Substitutions in a nanobody designed against the UPF0235 protein JCM17844_12950

The target was the UPF0235 protein JCM17844_12950 from Alphaproteobacteria.

Target sequence: MTASSPCFTAIEIFDRRPDGVRFSVKLTPKAASNMLDRVELDSDGAARLRVCVTVAPEKGKANKALIALLAKEFGLPKSTIHIQSGDTARLKTLHIDGDPDHLIDQLSRAMTRMSLGI

Starting nanobody, numbered sequentially along the chain: DVQLVESGGGLVQAGGSLGLSCAASGTLKSINIMGWYRQAPGKQREMVATSASIGIIVYADSAKGRFTISRDNAKNTVYLQMNSLKPEDTAVYYCNYEAFLSRYESENYWGQGTQVTVSS

The two are predicted to dock like this:
């Protein structure tokens, strides 16, 4: 437990795919507001975006709200945003269709302007 | 206003290495992205690597595994270490500083560019 030197912690949250970009989300349903919260690291150092939605978790309501919120905040068409895995889990992998280099640039800028760092 | 000073370009053989640096000064913002973009003749400017003040780093596919971006916040300086250079990396490399004023407003500043030429 020492005061760390002022090292900059580098975070790679995006997983590149030929047809788009994937990243992990931890979803909190029944929250006070719909919001993108922050990037967090799990115990293994893997990064994920915490997201809050107000709706209940049942019957895909939370998933639909998640997609709508991501589309709004990142300026993306809803039709490009897919839940790749974790349909019924709080921890989800999202896939966004598009050019990976452009998406990674776009998404990192959006997360930065919203101050979503650790 | 933000001023950017780039350095480190030049001529190198394929397989070689170069380091670029870019120092920012002026009216700097705590929420920002510094990064490197490049433009080859007849092509559009493309992202190479960026480092956000919040910690997120990203690389273009062409850079991943060969280039390393880093930053020194005390010096407001970003670096790009380029290894295993190929002739297709030949371009003018531009430093970018994007200052975020709010959720919806940002300002972009660009350096003058530094030539990197990779001979076969």
């Amino acid at each position: 437990m020492t005061a760390s030197s002022p090292c900059f912690t580098a975070i790679e949250i995006f997983d590149r795919r030929p047809d788009g970009v994937r990243f992990s989300v931890k979803l909190t349903p029944k929250a006070a507001s719909n919001m993108l919260d922050r990037v967090e690291l799990d115990s293994d150092g893997a990064a994920r975006l915490r997201v809050c939605v107000t709706v209940a978790p049942e019957k895909g309501k939370a998933n639909k709200a998640l997609i709508a919120l991501l589309a709004k905040e990142f300026g993306l068409p809803k039709s490009t945003i897919h839940i790749q895995s974790g349909d019924t889990a709080r921890l989800k992998t999202l896939h966004i269709d598009g050019d990976p280099d452009h998406l990674i640039d776009q998404l990192s800028r959006a997360m930065t302007r919203m101050s979503l760092g650790i | 206003d933000v001023q950017l000073v780039e350095s480190g370009g030049g001529l190198v053989q394929a397989g070689g290495s170069l380091g670029l640096s870019c120092a920012a000064s002026g009216t700097l913002k705590s929420i920002n992205i510094m990064g490197w973009y490049r433009q080859a003749p007849g092509k559009q400017r493309e992202m190479v690597a960026t480092s956000a003040s919040i910690g997120i780093i990203v690389y273009a596919d062409s850079a991943k595994g060969r280039f390393t971006i880093s930053r020194d916040n005390a010096k407001n300086t970003v670096y790009l270490q380029m290894n295993s250079l190929k002739p297709e990396d030949t371009a003018v490399y531009y430093c970018n500083y994007e200052a975020f004023l709010s959720r919806y407003e940002s300002e972009n500043y660009w350096g003058q560019g530094t030539q990197v030429t990779v001979s076969s």

All structures and binding effects described here came from computation, and none was measured.

1. The first step examined F100→L in CDR3, where the phenylalanine lay against the target's helical residues T112 and R113. Predicted binding was greatly diminished, and the starting design remained the incumbent. No reliable binding arrangement emerged, so the cause could not be traced to particular contacts.

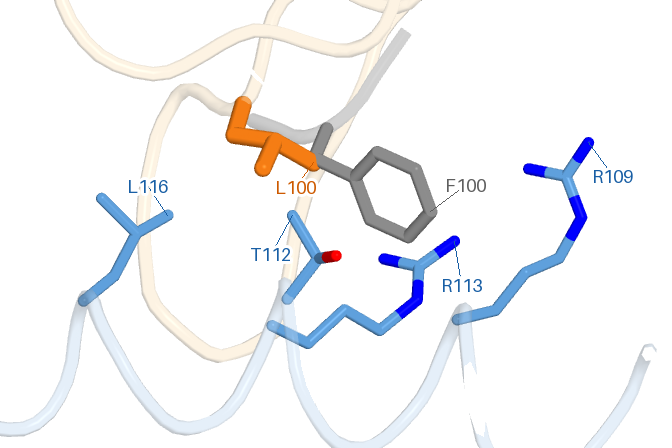
F100→L near target R109, T112, R113 and L116, with the old side chain in gray, the new in orange and target residues in blue. Dashes in these pictures mark polar contacts in a single prediction; only those that persist from model to model count as bonds in the text.

2. I31→K replaced a CDR1 isoleucine that rested on target T112. This form was predicted to grip the target about as tightly as the incumbent, which was kept. The lysine hydrogen-bonded to the backbone of target R113, but binder Y37 lost its hydrogen bond to target R109, among other shifts. Gains and losses may have cancelled.

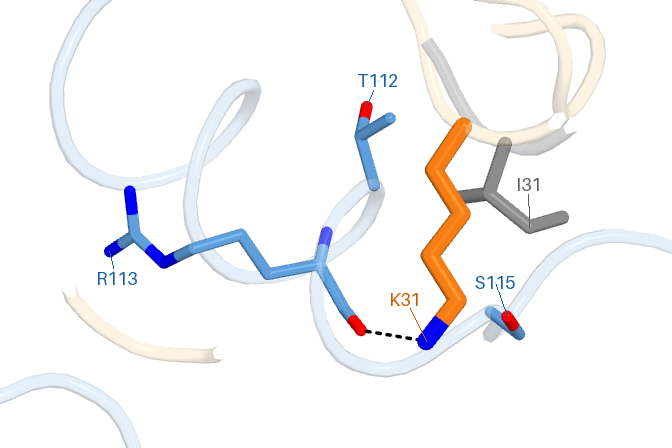
I31→K beside target T112, R113 and S115.

3. I54→N + G55→P altered CDR2, where the isoleucine met target T112 and G117 and the glycine formed a main-chain hydrogen bond with target I11. The variant was predicted to be a weaker binder. Asparagine only grazed the isoleucine's former partners, while proline reached target F8 but, having no amide hydrogen, lacked the bond to I11. Either loss could have been responsible.

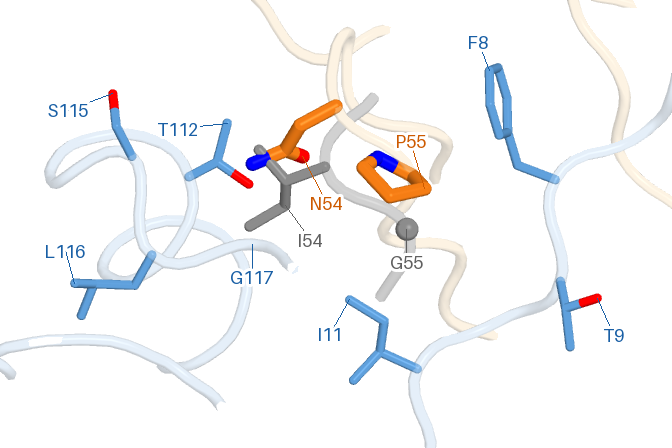
I54→N + G55→P among target F8, I11, T112 and G117.

4. I57→S changed a CDR2 residue that lay along target A10 and E12 and paired its backbone with that of target I11. The modelled interface was worse than the incumbent's. Serine preserved the pairing and added a hydrogen bond to the A10 backbone, but no longer touched E12. The polar bond apparently did not repay the lost nonpolar surface.

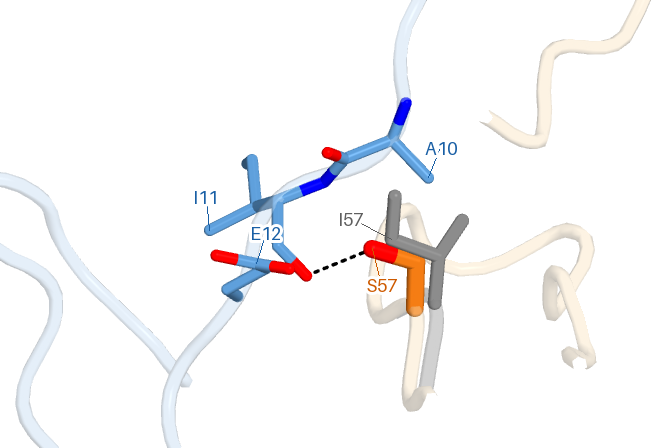
I57→S with target A10, I11 and E12.

5. V58→P concerned a CDR2 valine nestled against target F14 and I104. It left the predicted hold on the target much looser, with no dependable model of the complex. Proline may have distorted the backbone next to binder I57, or simply fitted this hydrophobic site poorly.

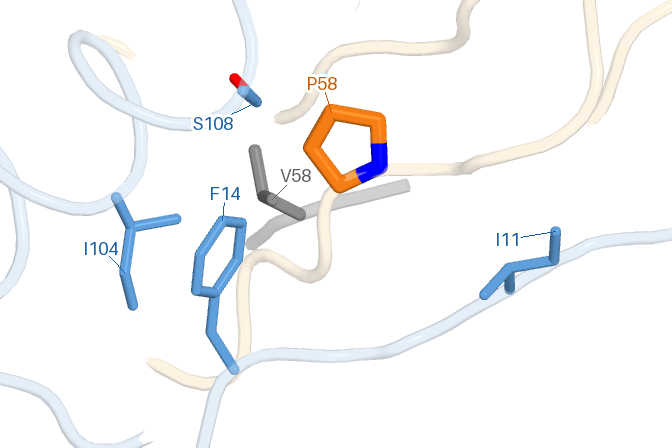
V58→P laid onto the earlier design's pose, near target I11, F14, I104 and S108.

6. The next step examined V58→M, at the same contact with target F14 and I104. Computed binding was sharply diminished, and again the complex could not be modelled with confidence. Since methionine is also nonpolar, the site probably selected for valine's compact shape as well as its hydrophobicity.

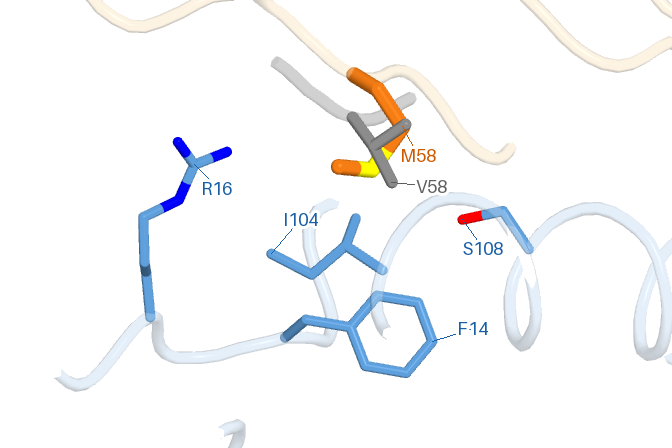
V58→M near target F14, R16, I104 and S108.

7. K29→P replaced a CDR1 lysine that had no persistent contact with the target. This form was predicted to grip more tightly and became the incumbent. Proline made no steady contact either, but binder I31 now reached target L116 and binder I56 reached target V39, while binder I54 left target G117. The benefit was presumably indirect, perhaps through stiffening of the loop.

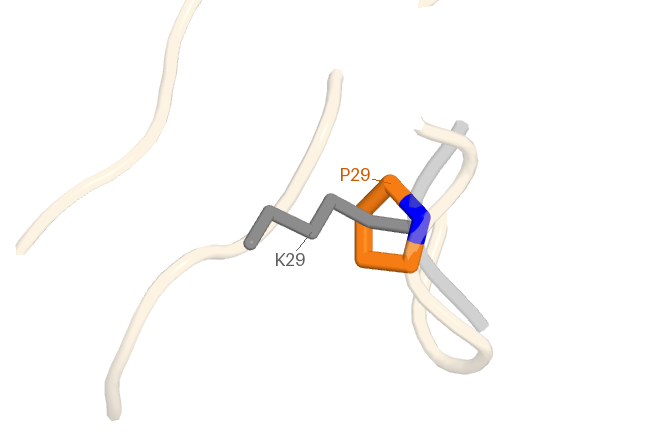
K29→P, with no target residue close enough to be drawn.

8. I33→H + I56→M exchanged a CDR1 residue touching target R109 and T112 and a CDR2 residue touching target V39 and M111. The variant was predicted to be a far weaker binder. Histidine added contact with target S108 and a hydrogen bond to T112, and methionine met target I13, S108 and M111. However, binder I31 lost T112, and binder G55 lost its backbone bond to target I11. The larger side chains may have displaced their neighbours, though neither could be blamed individually.

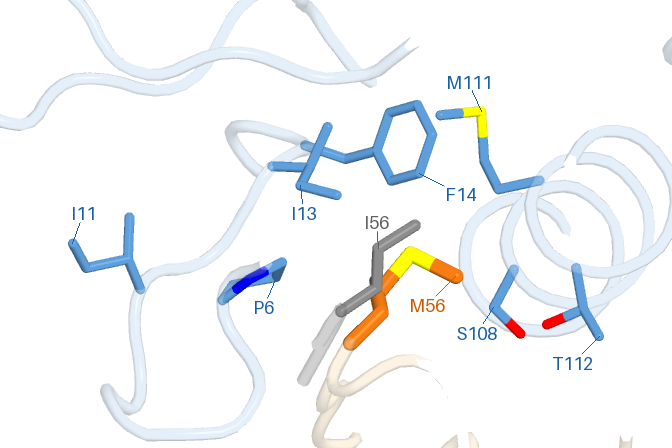
I56→M among target I11, I13, F14, S108 and M111.

9. I31→K was tried with P29 in place, the isoleucine now touching target T112 and L116. The predicted interface was poorer than the incumbent's. Lysine again bonded to the backbone of target R113, but gave up both nonpolar contacts, and binder A52 also lost T112. The isoleucine may have had more to lose in this background.

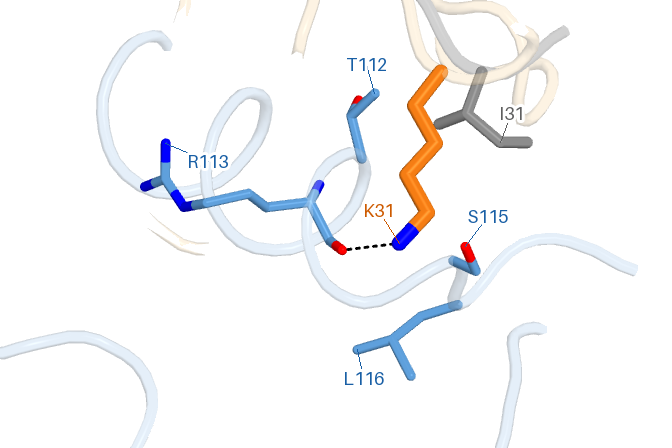
I31→K near target T112, R113, S115 and L116.

10. F100→L was likewise revisited, with the phenylalanine now spanning target R109, T112 and R113. It left the predicted hold about as it was, and the incumbent stood. Leucine kept T112 and R113 but not R109, while binder I54 gained target M111 and G117. The contrast with step 1 suggested that tolerance of leucine depended on the rest of the binder.

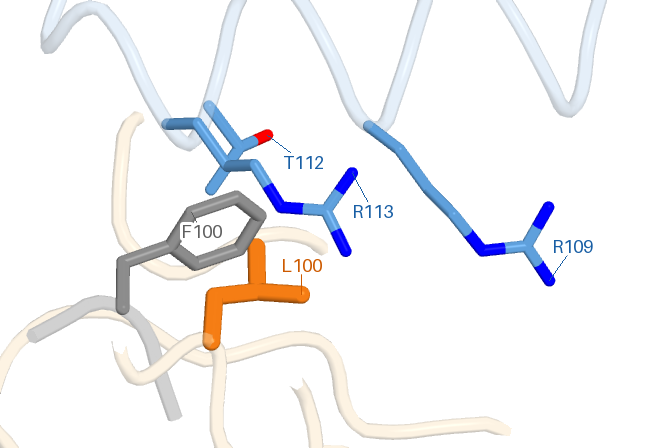
F100→L against target R109, T112 and R113.

11. This step examined G55→N, at the CDR2 glycine whose backbone bonded to target I11. Predicted binding was greatly diminished. Asparagine retained that bond and touched target F8, although contacts with target V39, M114 and L116 disappeared elsewhere. As proline had also appeared in a weaker variant, the loop may have needed glycine's conformational freedom.

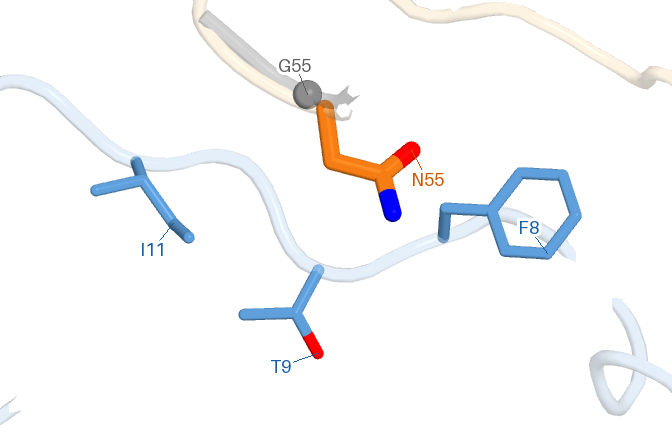
G55→N beside target F8, T9 and I11.

12. F100→W enlarged the CDR3 ring lying across target R109, T112 and R113. This form was predicted to grip far less tightly. Tryptophan retained only R113, which suggested that it was too bulky to settle along the helix.

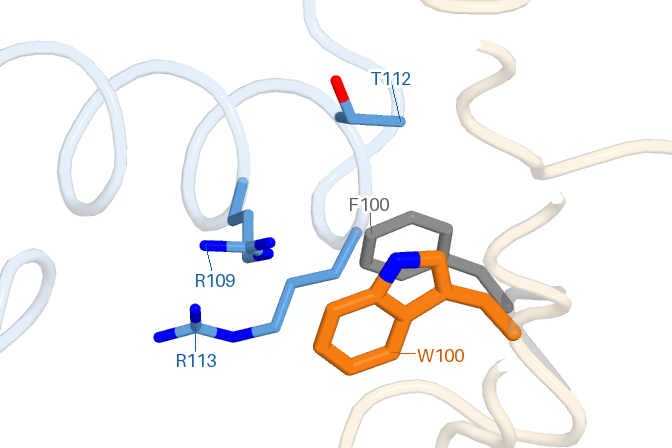
F100→W with target R109, T112 and R113.

13. I31→F put an aromatic ring in place of the CDR1 isoleucine touching target T112 and L116. The variant was predicted to be a much weaker binder, and no trustworthy placement was found for it. A rigid ring may not have fitted where isoleucine and flexible lysine could both be accommodated.

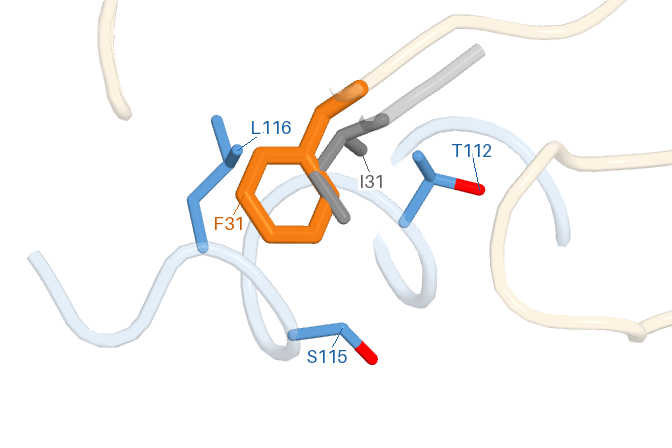
I31→F near target T112, S115 and L116.

14. V58→I + E98→Y changed the valine against target F14 and I104, together with a CDR3 glutamate that formed a salt bridge with target R109. The computed interface was far worse than the incumbent's. Isoleucine touched I104 and target S108 but lost F14, and uncharged tyrosine leaned on R109 without the salt bridge. Binder K64 also came close to the like-charged target R16. Poor fit and lost charge pairing were both plausible causes, and this step did not separate them.

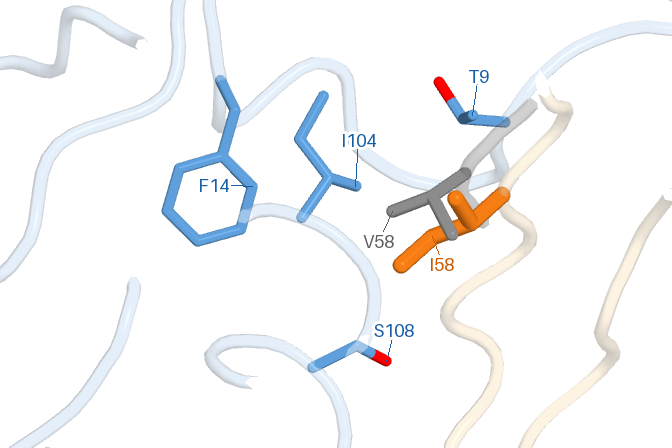
V58→I among target T9, F14, I104 and S108.

15. L101→I altered a CDR3 leucine with no lasting target contact. It left the predicted hold looser. Isoleucine made no such contact either; elsewhere, the binder gained target M111 and G117 and lost target L116 and V39. These shifts did not clearly explain the result.

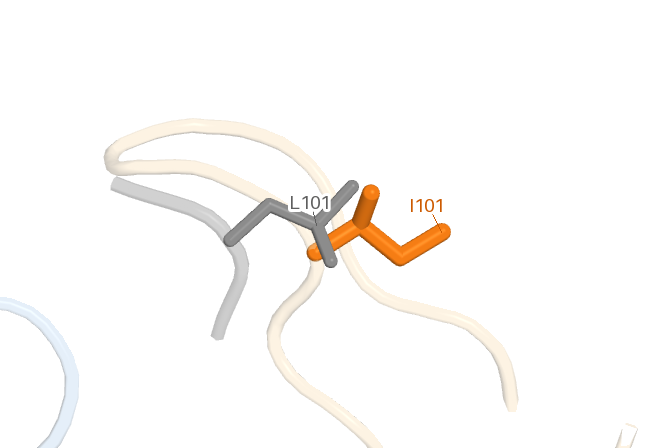
L101→I, with no target residue near enough to be shown.

16. The next step examined S51→A, at a CDR2 serine that only brushed target F8. Predicted binding was enhanced, and the variant, carrying P29 and A51, became the incumbent. Alanine sat against F8, and binder I57 now touched that ring too. Removing the hydroxyl probably gave the phenylalanine a more uniformly nonpolar surface to rest on.

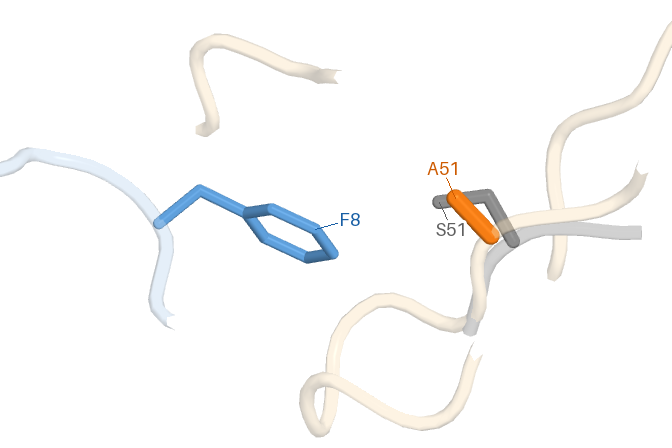
S51→A next to target F8.

17. I54→L + Y59→R changed two CDR2 residues: the isoleucine contacted target T112 and G117, while the tyrosine lay against target E12 and hydrogen-bonded through its backbone to target R16. This form was predicted to grip much less tightly. Arginine kept the backbone bond and formed a salt bridge with E12, but leucine touched only target S115, and binder A52 lost T112. The new charge pair may not have offset the lost packing around T112, although neither substitution was tested alone.

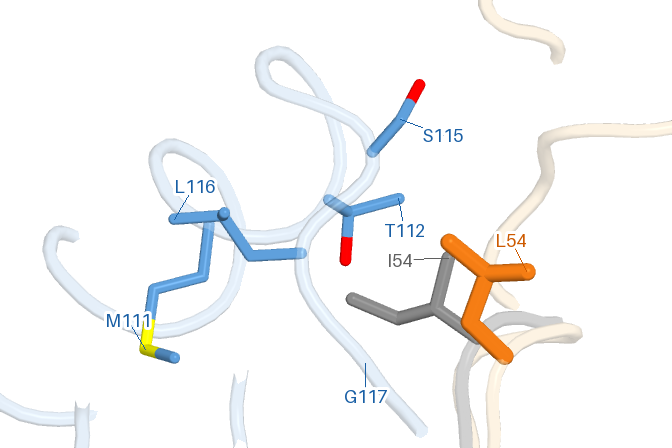
I54→L near target M111, T112, S115 and G117.

18. F100→E introduced a negative charge where the CDR3 ring covered target R109, T112 and R113. The variant was predicted to be a weaker binder. Glutamate formed a salt bridge with R113 but touched neither of the others, suggesting that nonpolar coverage of the helix was worth more than one charge pair.

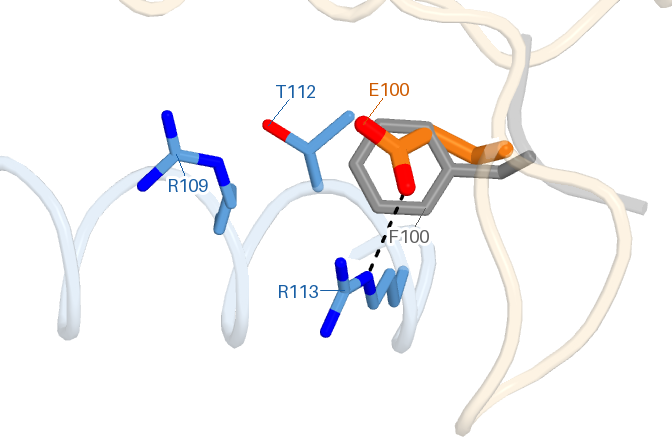
F100→E with target R109, T112 and R113.

19. I31→K + F100→L replaced the CDR1 isoleucine on target T112 and the CDR3 phenylalanine on target R109, T112 and R113. The predicted interface was better than the incumbent's, and both substitutions were adopted. Leucine kept all three contacts, and lysine both lay against R113 and bonded to its backbone. Binder I33, I54 and I56 gained target S108, M111 and F14, respectively, although binder I33 and A52 left T112 and binder R103 lost its salt bridge with target E73. Neither substitution had helped singly, but those steps preceded S51→A, so the gain could have reflected their combination, the new background, or both.

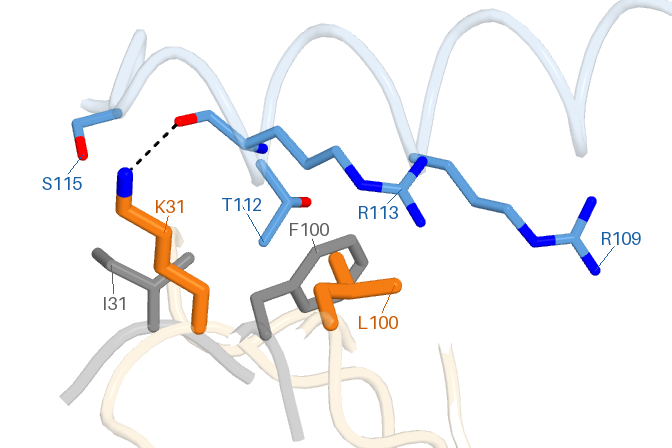
I31→K + F100→L around target R109, T112, R113 and S115.

The best design overall carried K29→P + I31→K + S51→A + F100→L. It was predicted to bind far better than the starting nanobody, with a confidently modelled interface.

Final sequence: DVQLVESGGGLVQAGGSLGLSCAASGTLPSKNIMGWYRQAPGKQREMVATAASIGIIVYADSAKGRFTISRDNAKNTVYLQMNSLKPEDTAVYYCNYEALLSRYESENYWGQGTQVTVSS

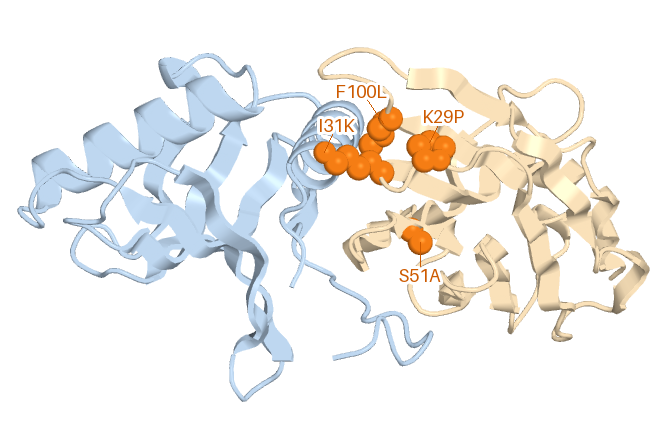
The whole final complex, with the target in pale blue, the binder in pale orange and side chains differing from the start as orange spheres.

Taken together, the predictions favored a binder that engaged two regions of this target. Along the target loop from F8 to F14, they favored backbone pairing with I11 through binder G55 and I57, a small nonpolar A51 against target F8, and a compact V58 against target I104. Binder Y59 and D61 secured the adjoining target R16 with a backbone hydrogen bond and a salt bridge. On the target helix from S108 to R113, the preferred design placed isoleucines at binder positions 33, 54 and 56, an acidic E98 opposite target R109, and a medium-sized hydrophobic residue at 100. Target R113 received hydrogen bonds from binder K31 and the CDR3 backbone. Proline was favored at binder position 29, outside the contact surface, whereas K31 and L100 were favored only together, in the presence of P29 and A51.

The predictions argued against larger rings at binder positions 31 and 100, against replacing G55 or V58, and against exchanging nonpolar contact at 57 or 100 for a single hydrogen bond or salt bridge.